User: The site on this target, the ribosome-associated translation inhibitor RaiA from a Gemmatimonadota bacterium, asks for several chemistries at once. A greasy strand lies beside an arginine-rich helix, and a loop full of prolines and acids runs along the edge. How can one small helical protein satisfy all three? Here are the sequences to start from.

Target, RaiA: MRVQITARHCNVPDELLTRTEQQIQKLIRYDPRVASAEVTYTEEKHTRKAEVVLHIDGAEPVVAHAEEREFRSALDKAIDRVTRMLKRERQQHRDHWAPPLPEDTSEAEPS

Starting binder, 82 residues: SERERYRRLRWYMVRYFRDPGNERYAYRIRRYLQQVDDDDAETLLYLFEQVEESRGRDRRRYFRYRRIALRQAYYFYLYYRQ

A model of the two together, with the target as the first chain:
Amino acid sequence: MRVQITARHCNVPDELLTRTEQQIQKLIRYDPRVASAEVTYTEEKHTRKAEVVLHIDGAEPVVAHAEEREFRSALDKAIDRVTRMLKRERQQHRDHWAPPLPEDTSEAEPS
Amino acid sequence: SERERYRRLRWYMVRYFRDPGNERYAYRIRRYLQQVDDDDAETLLYLFEQVEESRGRDRRRYFRYRRIALRQAYYFYLYYRQ
């Protein structure tokens, strides 16, 4: 399994890199369809951001994002969010790789 | 009501992804998502921001995130919160 970690406008300490890999490995044990992950860390002013992109065999990628004061908290929250989405994707696992948009009800634009 | 708010969001999202150049729909979607204090809404708002930020600047990122936003909005937010 591959984890790609990118830092944008920030430095990522080794302990965070290790935690990132550990958290992704836990996701794979949960859902072996996870082929790879991309984790991007960004720092803007007083905000530290983590984006997690999971690439899943036979499905579209799943993305979560969190903003916290510390990268570890942002990572943990993004992992929690993407894990919940992974559970939903697994429950709705059908052959809908380009699912149709919902039927357009010809309703007037809401006020 | 929460149900009416999601109905409005669904109206704009369905039409936005069929006509993605429509900035008015993108604006309405962002406004509705900003009013919801919800983890799923925060993620969708982030995805919409990535789509709008990449428009006309990074074609591969734009189409990638547009597809992800559509799927996650439809299956996670609109479909499961009916």
């Amino acid at each position: 399994m591959r984890v790609q970690i990118t830092a944008r406008h920030c430095n990522v300490p080794d302990e965070l890199l290790t935690r990132t890999e550990q958290q992704i490995q836990k996701l794979i044990r949960y859902d072996p369809r996870v082929a790879s992950a991309e984790v991007t860390y960004t720092e803007e002013k007083h905000t530290r951001k983590a984006e997690v992109v999971l690439h899943i065999d036979g499905a579209e990628p799943v993305v979560a994002h969190a903003e916290e004061r510390e990268f570890r908290s942002a990572l943990d929250k993004a992992i929690d969010r993407v894990t919940r989405m992974l559970k939903r994707e697994r429950q709705q696992h059908r052959d809908h790789w380009a699912p149709p948009l919902p039927e357009d009800t010809s309703e007037a634009e809401p006020s | 009501s929460e149900r009416e708010r999601y109905r409005r969001l669904r109206w704009y999202m369905v039409r936005y992804f069929r006509d993605p150049g429509n900035e008015r729909y993108a604006y309405r979607i962002r406004r509705y998502l900003q009013q919801v204090d919800d983890d799923d809404a925060e993620t969708l708002l982030y995805l919409f921001e990535q789509v709008e930020e990449s428009r006309g600047r990074d074609r591969r990122r734009y189409f990638r995130y547009r597809r992800i936003a559509l799927r996650q909005a439809y299956y996670f937010y609109l479909y499961y919160r009916q």

Expert: By matching each patch with its own kind of side chain, and by testing mutations one candidate at a time against the best design so far, the parent sequence. The structures and the binding outcomes are all model predictions, so experiments may show something different.

User: Start with R71→Y, on the binder's helix 4. Does this variant show enhanced affinity over the parent sequence?

Expert: In the parent, R71 lies against the target's E60 and forms a salt bridge with E89. No, the predicted affinity is comparable, and the parent stays. Y71 keeps the E60 contact but has no charge to pair with E89, and the binder's Y12 loses a hydrogen bond to the backbone of P110. Perhaps the salt bridge adds little here.

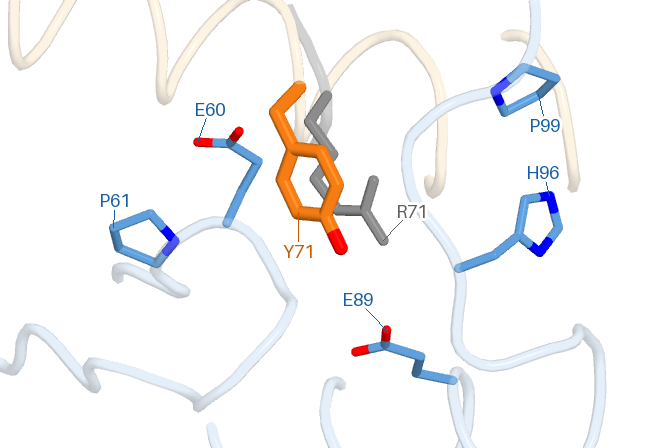
Close-up of R71→Y with the old side chain in gray, the new one in orange and the target's E60, P61, E89, H96 and P99 in blue. The close-ups each come from a single predicted structure, whose polar contacts are dashed; the text follows the consensus of the predictions, so the two can differ.

User: Next is D40→Y, on helix 3. Is binding lost?

Expert: D40 forms salt bridges with two target arginines, R84 and R88. Yes, predicted binding declines, so the parent is unchanged. Y40 rests against M85 and R88 instead, and the binder's Y65 no longer lies against E51. A likely reason is that a neutral ring cannot balance the arginines' positive charge as an aspartate does.

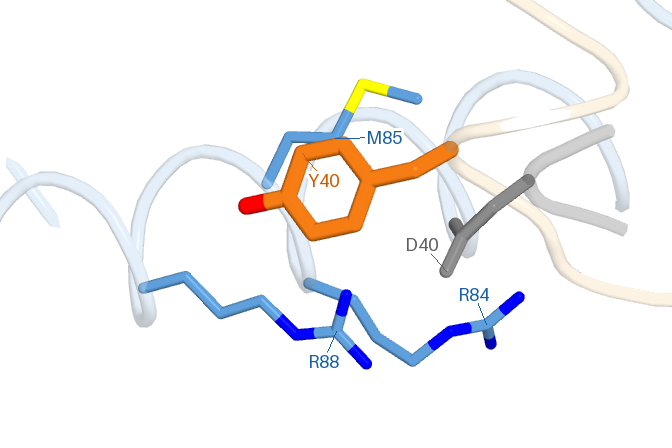
Close-up of D40→Y with the target's R84, M85 and R88.

User: Now a double mutation, T43→N/R64→F, on helices 3 and 4. Could you describe how it fares?

Expert: T43 touches the target's M85, and R64 forms a salt bridge with the target's E38. The pair is predicted to fare better, and it becomes the new parent sequence. N43 hydrogen-bonds to the backbone of V63 and H65 on the strand and also touches A64 and M85. F64 sits against P61 and V63. Q72 gains contact with M85, while Y65 loses its packing against E51. A polar amide reaching strand backbone and an aromatic ring on greasy residues both look suitable, but the two mutations came together, so neither can claim the gain.

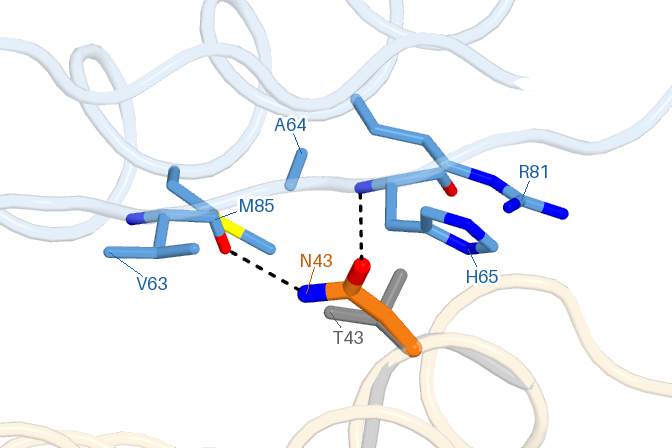
Close-up of T43→N with the target's V63, A64, H65, R81 and M85.

User: On that new parent, try I68→V in helix 4. Up, down or flat: where does binding go?

Expert: I68 contacts the target's P61 and V63. Up, by prediction, and V68 is carried forward. The smaller valine keeps V63 but gives up P61. Elsewhere V14 now touches P102 and Y75 hydrogen-bonds to E89, while N43 loses M85 and R67 loses its packing against E60. With contacts both gained and lost, the reason stays open.

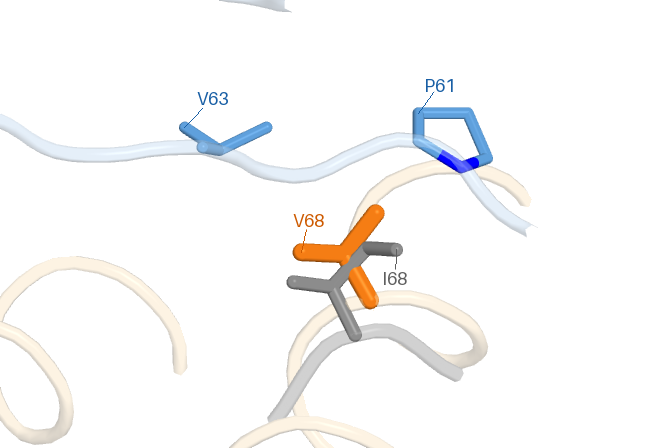
Close-up of I68→V with the target's P61 and V63.

User: I'm tempted to drop E2→R, near the start of helix 1. Would that mean missing a better binder?

Expert: E2 has no steady contact with the target. No, drop it; predicted binding declines and the parent stays. R2 has no steady contact either, so the interface does not explain the decline.

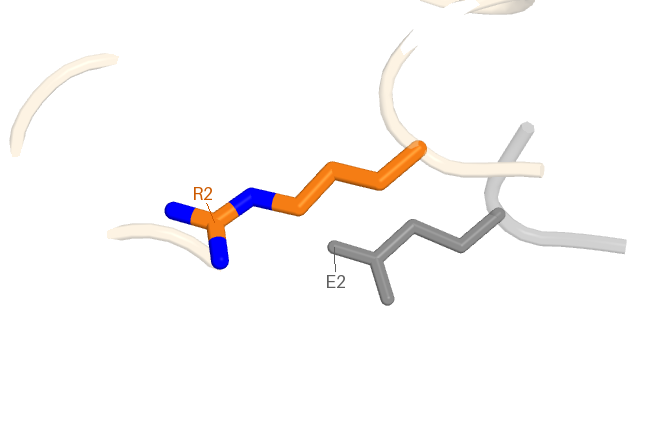
Close-up of E2→R, with the old binder laid onto the new pose and no target residue close enough to be drawn.

User: Back to helix 3 with N43→E. Does it show enhanced affinity over the parent?

Expert: N43 hydrogen-bonds to the backbone of V63 and H65 and lies against A64 and R81. No, the predicted affinity is strongly diminished, and N43 is kept. Oddly, E43 looks busy: it forms a salt bridge with R81, hydrogen-bonds to H65 and its backbone, and touches A64, H65 and M85. It does lose the bond to V63's backbone, but that alone hardly accounts for so large a fall.

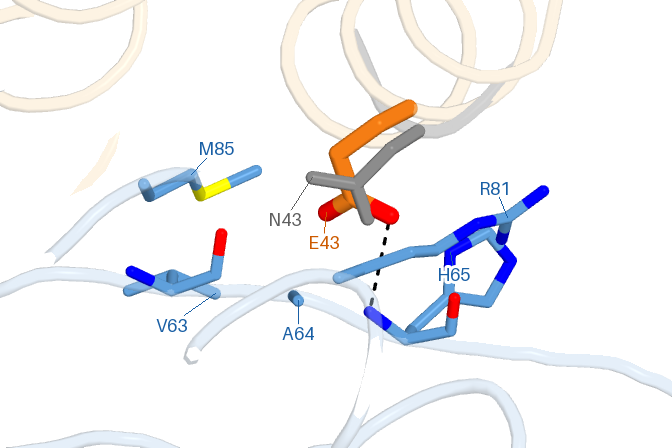
Close-up of N43→E with the target's V63, A64, H65, R81 and M85.

User: Consider Y65→L/Y75→H, both on helix 4. Is binding lost with this pair?

Expert: Y65 hydrogen-bonds to the target's E51. Y75 does the same with E89 and lies against R88, E89 and Q92. Yes, binding is predicted to decline, so both tyrosines stay. L65 has no steady contact, while H75 touches E89 and hydrogen-bonds to Q92. V68 picks up P61. Leucine's side chain cannot hydrogen-bond to E51, which may matter, but the pair cannot be separated.

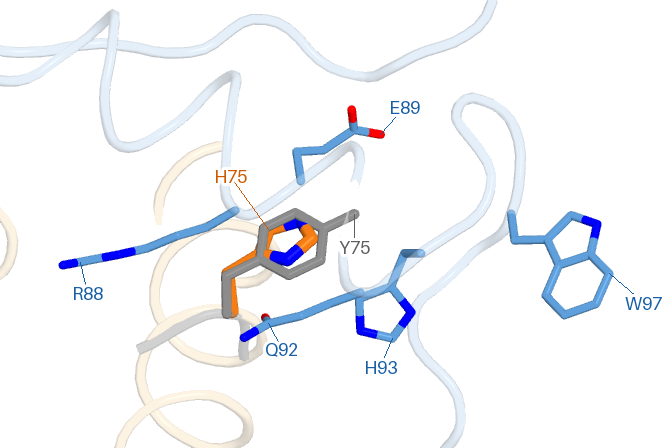
Close-up of Y75→H with the target's R88, E89, Q92, H93 and W97.

User: D40→Y comes round again, this time joined by L70→F on helix 4. How does the candidate fare?

Expert: D40 still bridges R84 and R88, and L70 has no steady target contact. It is expected to fare worse, and the parent stands. Y40 again rests against M85 and R88, and F70 touches nothing steadily. N43 gains M85, while Y75 loses its hydrogen bond to E89. D40→Y alone also lowered predicted binding on an earlier parent, which fits a need for negative charge here, though any share due to L70→F is unknown.

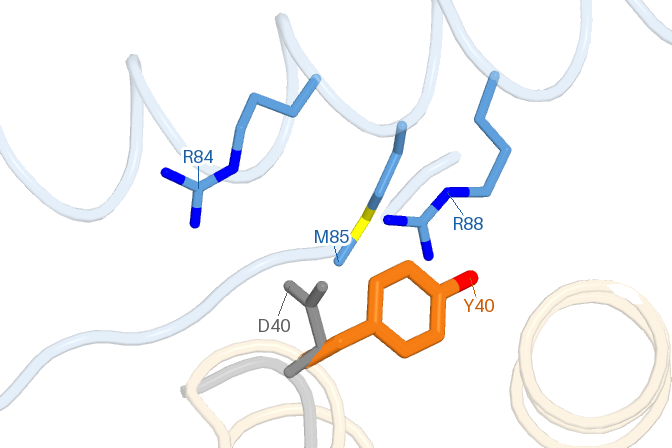
Close-up of D40→Y with the target's R84, M85 and R88.

User: What about Y74→I, on helix 4 by the proline loop: up, down or flat?

Expert: Y74 hydrogen-bonds to the backbone of P99 and P100 and lies against A98, P99 and P102. Flat, by prediction, so the parent is kept. I74 has no steady contact with the target, and the contacts don't show why losing so many costs so little.

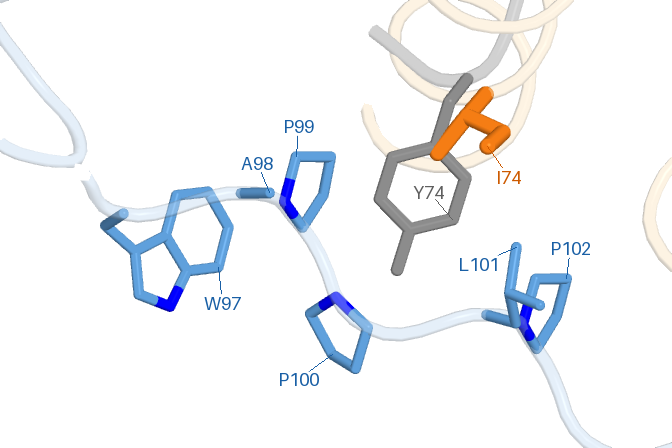
Close-up of Y74→I with the target's W97, A98, P99, P100, L101 and P102.

User: I'm tempted to drop W11→R/V68→A, on helices 1 and 4. Would I miss a better binder?

Expert: W11 hydrogen-bonds to the backbone of E107 and A108 and covers E107 through P110. V68 sits on V63. No, drop it; predicted binding declines and the parent remains. R11 has no steady contact, while A68 still touches V63. The whole pose shifts: R8 of the binder leaves P110 and Y12 leaves E109, while F64 reaches V53 and R67 and R71 gain contacts at E60. Losing the broad aromatic surface of W11 is a plausible cause, but V68→A may contribute.

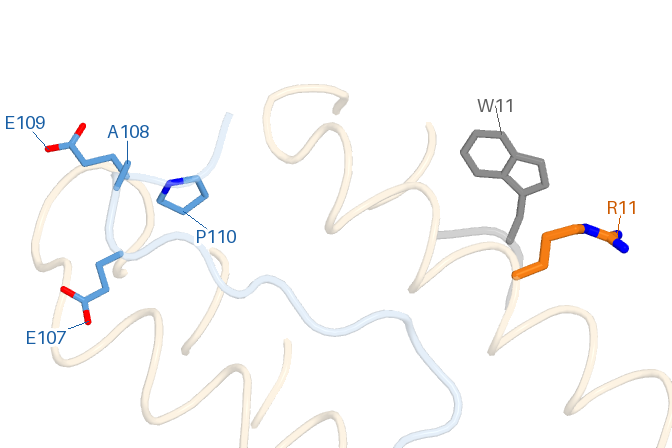
Close-up of W11→R with the target's E107, A108, E109 and P110.

User: Next, D39→E/N43→T on helix 3. Does that give enhanced affinity?

Expert: D39 forms salt bridges with K77, R81 and R84, though the target's D80 is also close. N43 holds the backbone of V63 and H65 and touches A64 and R81. No, the predicted affinity is diminished, and the parent is unchanged. E39 keeps R81 and R84 but not K77, and T43 touches only M85. Y75 loses E89, and the binder's R61 comes near the target's R8, a like charge. The lost backbone hydrogen bonds may matter, though the two mutations can't be told apart.

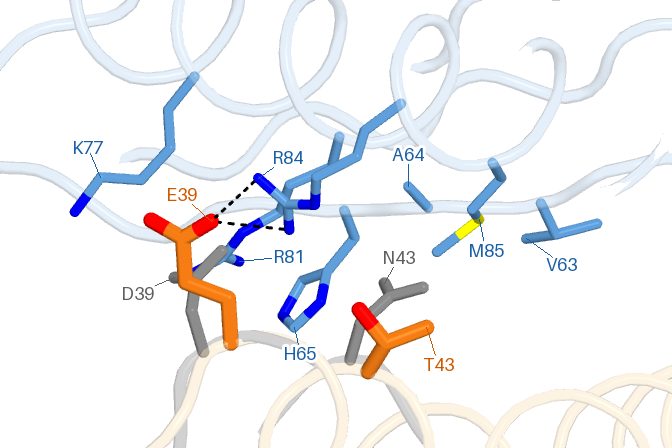
Close-up of D39→E/N43→T with the target's V63, A64, H65, K77, R81, R84 and M85.

User: Y65→E puts an acid on helix 4. Is binding lost?

Expert: Y65 hydrogen-bonds to E51. Yes, binding is predicted to fall sharply, so Y65 stays. The model doesn't settle on a reliable pose, leaving no new contacts to read. Two negative charges, E65 and the target's E51, would probably repel each other.

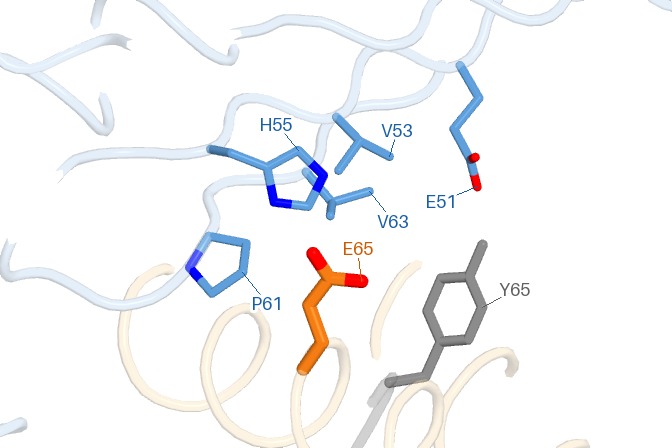
Close-up of Y65→E, with the variant laid onto the earlier design's pose and the target's E51, V53, H55, P61 and V63.

User: How does E49→R, on helix 3, fare?

Expert: E49 has no steady target contact. The variant is predicted to fare better, and it becomes the parent sequence. R49 doesn't touch the target steadily either. The one change at the interface is distant: R15 gains a hydrogen bond to T105. That is too little to explain the gain with any confidence.

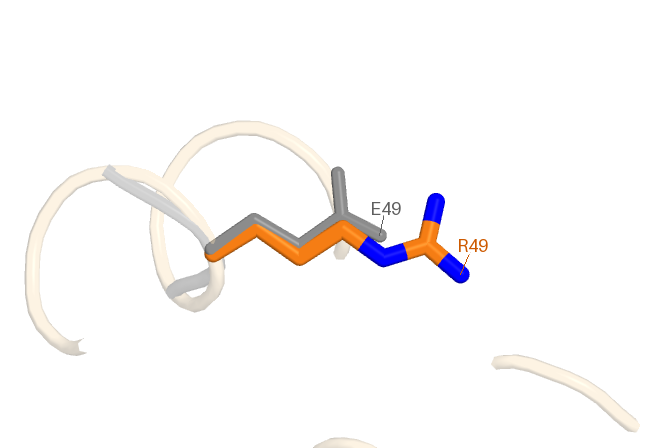
Close-up of E49→R, with no target residue close enough to be drawn.

User: With R49 in place, take E42→Q on helix 3. Up, down or flat?

Expert: E42 forms salt bridges with the target's K77 and R81. Flat, by prediction, and the parent stays. Q42 only grazes R81. The neutral side chain may be tolerated because D39 still offers R81 a negative charge.

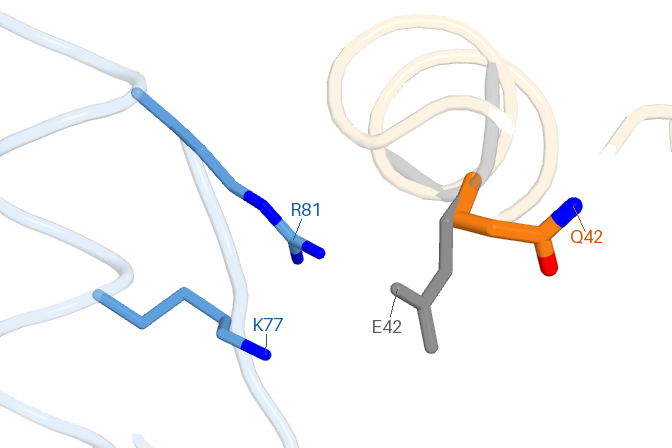
Close-up of E42→Q with the target's K77 and R81.

User: I'm tempted to drop F64→L/R67→Y, both on helix 4. Would that be a mistake?

Expert: F64 rests on P61 and V63, while R67 lies along E60 and forms a salt bridge with it. No, drop it; predicted binding declines steeply and the parent holds. L64 keeps only P61, and Y67 touches E60 without the salt bridge. R15 also loses D104 packing and its hydrogen bond to T105. Less greasy contact and a lost charge pair could both contribute, in unknown shares.

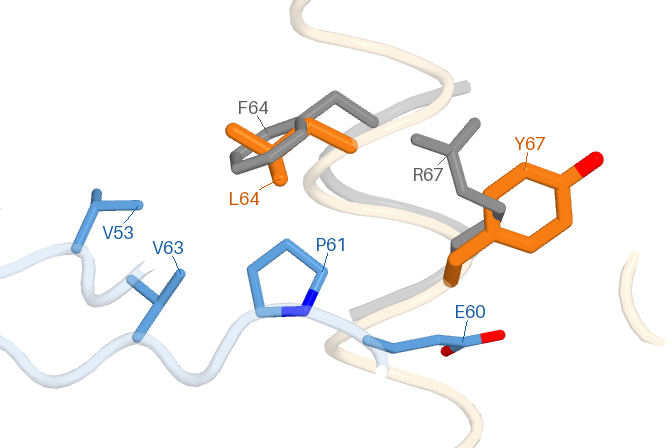
Close-up of R67→Y/F64→L with the target's V53, E60, P61 and V63.

User: Position 74 again, now Y74→A. Does affinity improve on the parent?

Expert: Y74 hydrogen-bonds to the backbone of P99 and P100 and touches P99 and P102. No, the predicted affinity is diminished, so Y74 stays. A74 meets only W97. F17 moves from P102 to P99 and P100, Y77 reaches P100, and R15 loses D104 packing and its bond to T105. Since isoleucine held level on an earlier parent, side-chain bulk may matter more here than the tyrosine's hydrogen bonds.

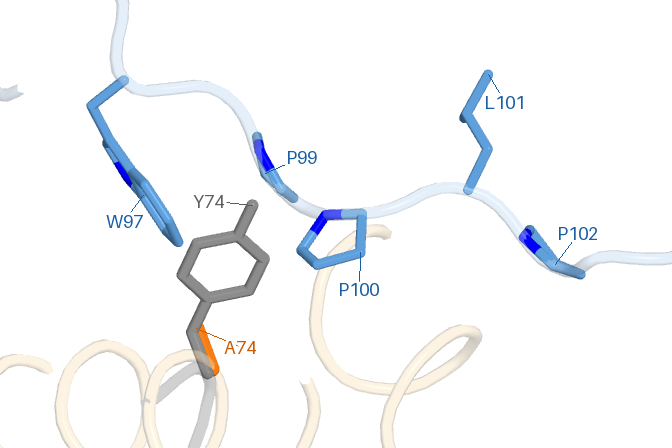
Close-up of Y74→A with the target's W97, P99, P100, L101 and P102.

User: And Q72→H, on helix 4: is binding lost?

Expert: Q72 hydrogen-bonds to the backbone of V63 and touches M85. No, predicted binding is preserved, though not improved, so the parent keeps Q72. H72 makes the same hydrogen bond and touches both V63 and M85. Y75 gains M85, while Y74 loses P99. Both side chains are polar and can hydrogen-bond, which probably explains the tolerance.

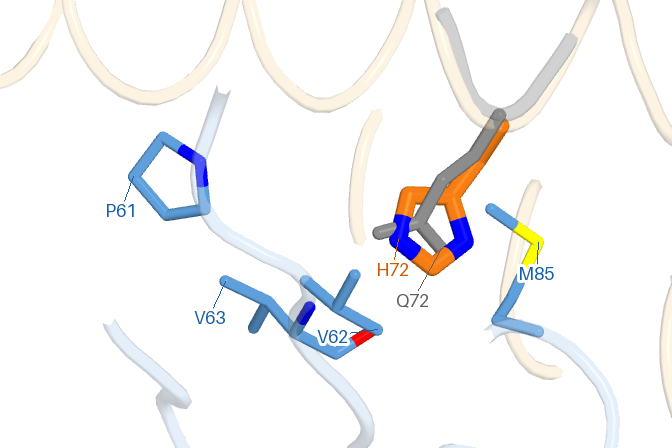
Close-up of Q72→H with the target's P61, V62, V63 and M85.

User: Which sequence stands as the best overall?

Expert: The parent carrying T43→N, R64→F, I68→V and E49→R. It is predicted to bind far better than the starting design.

Best design: SERERYRRLRWYMVRYFRDPGNERYAYRIRRYLQQVDDDDAENLLYLFRQVEESRGRDRRRYFFYRRVALRQAYYFYLYYRQ

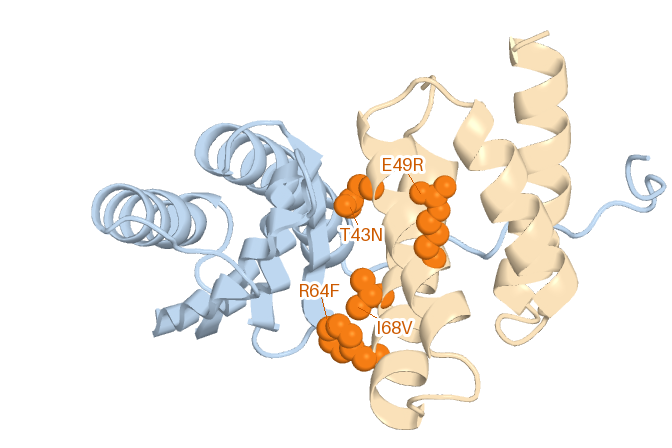
The whole final complex, with the target in pale blue, the binder in pale orange and the side chains that differ from the start as orange spheres.

User: So what does this target want from a binder?

Expert: Against the arginine-rich helix, the predictions favor acids on helix 3. D40 matters most clearly, since tyrosine there does worse both alone and in a pair. E42 can become neutral at little cost, and D39 was tested only alongside another change. Facing the strand, they favor N43, which reaches the backbone. Glutamate there is strongly disfavored, and threonine does worse in company with D39→E. Nearby, F64 suits P61 and V63, though it was never tested alone, and valine is preferred to isoleucine at 68.

Y65 should keep its hydrogen bond to E51; an acid there is the change to avoid. Along the proline-rich loop, W11 looks valuable, with the doubt that its test included a second mutation, and position 74 wants bulk, since isoleucine holds level where alanine does not. Positions 71 and 72 tolerate the swaps tried. Finally, residues 2 and 49 shift predicted binding without touching the target, so contacts alone are not a complete guide.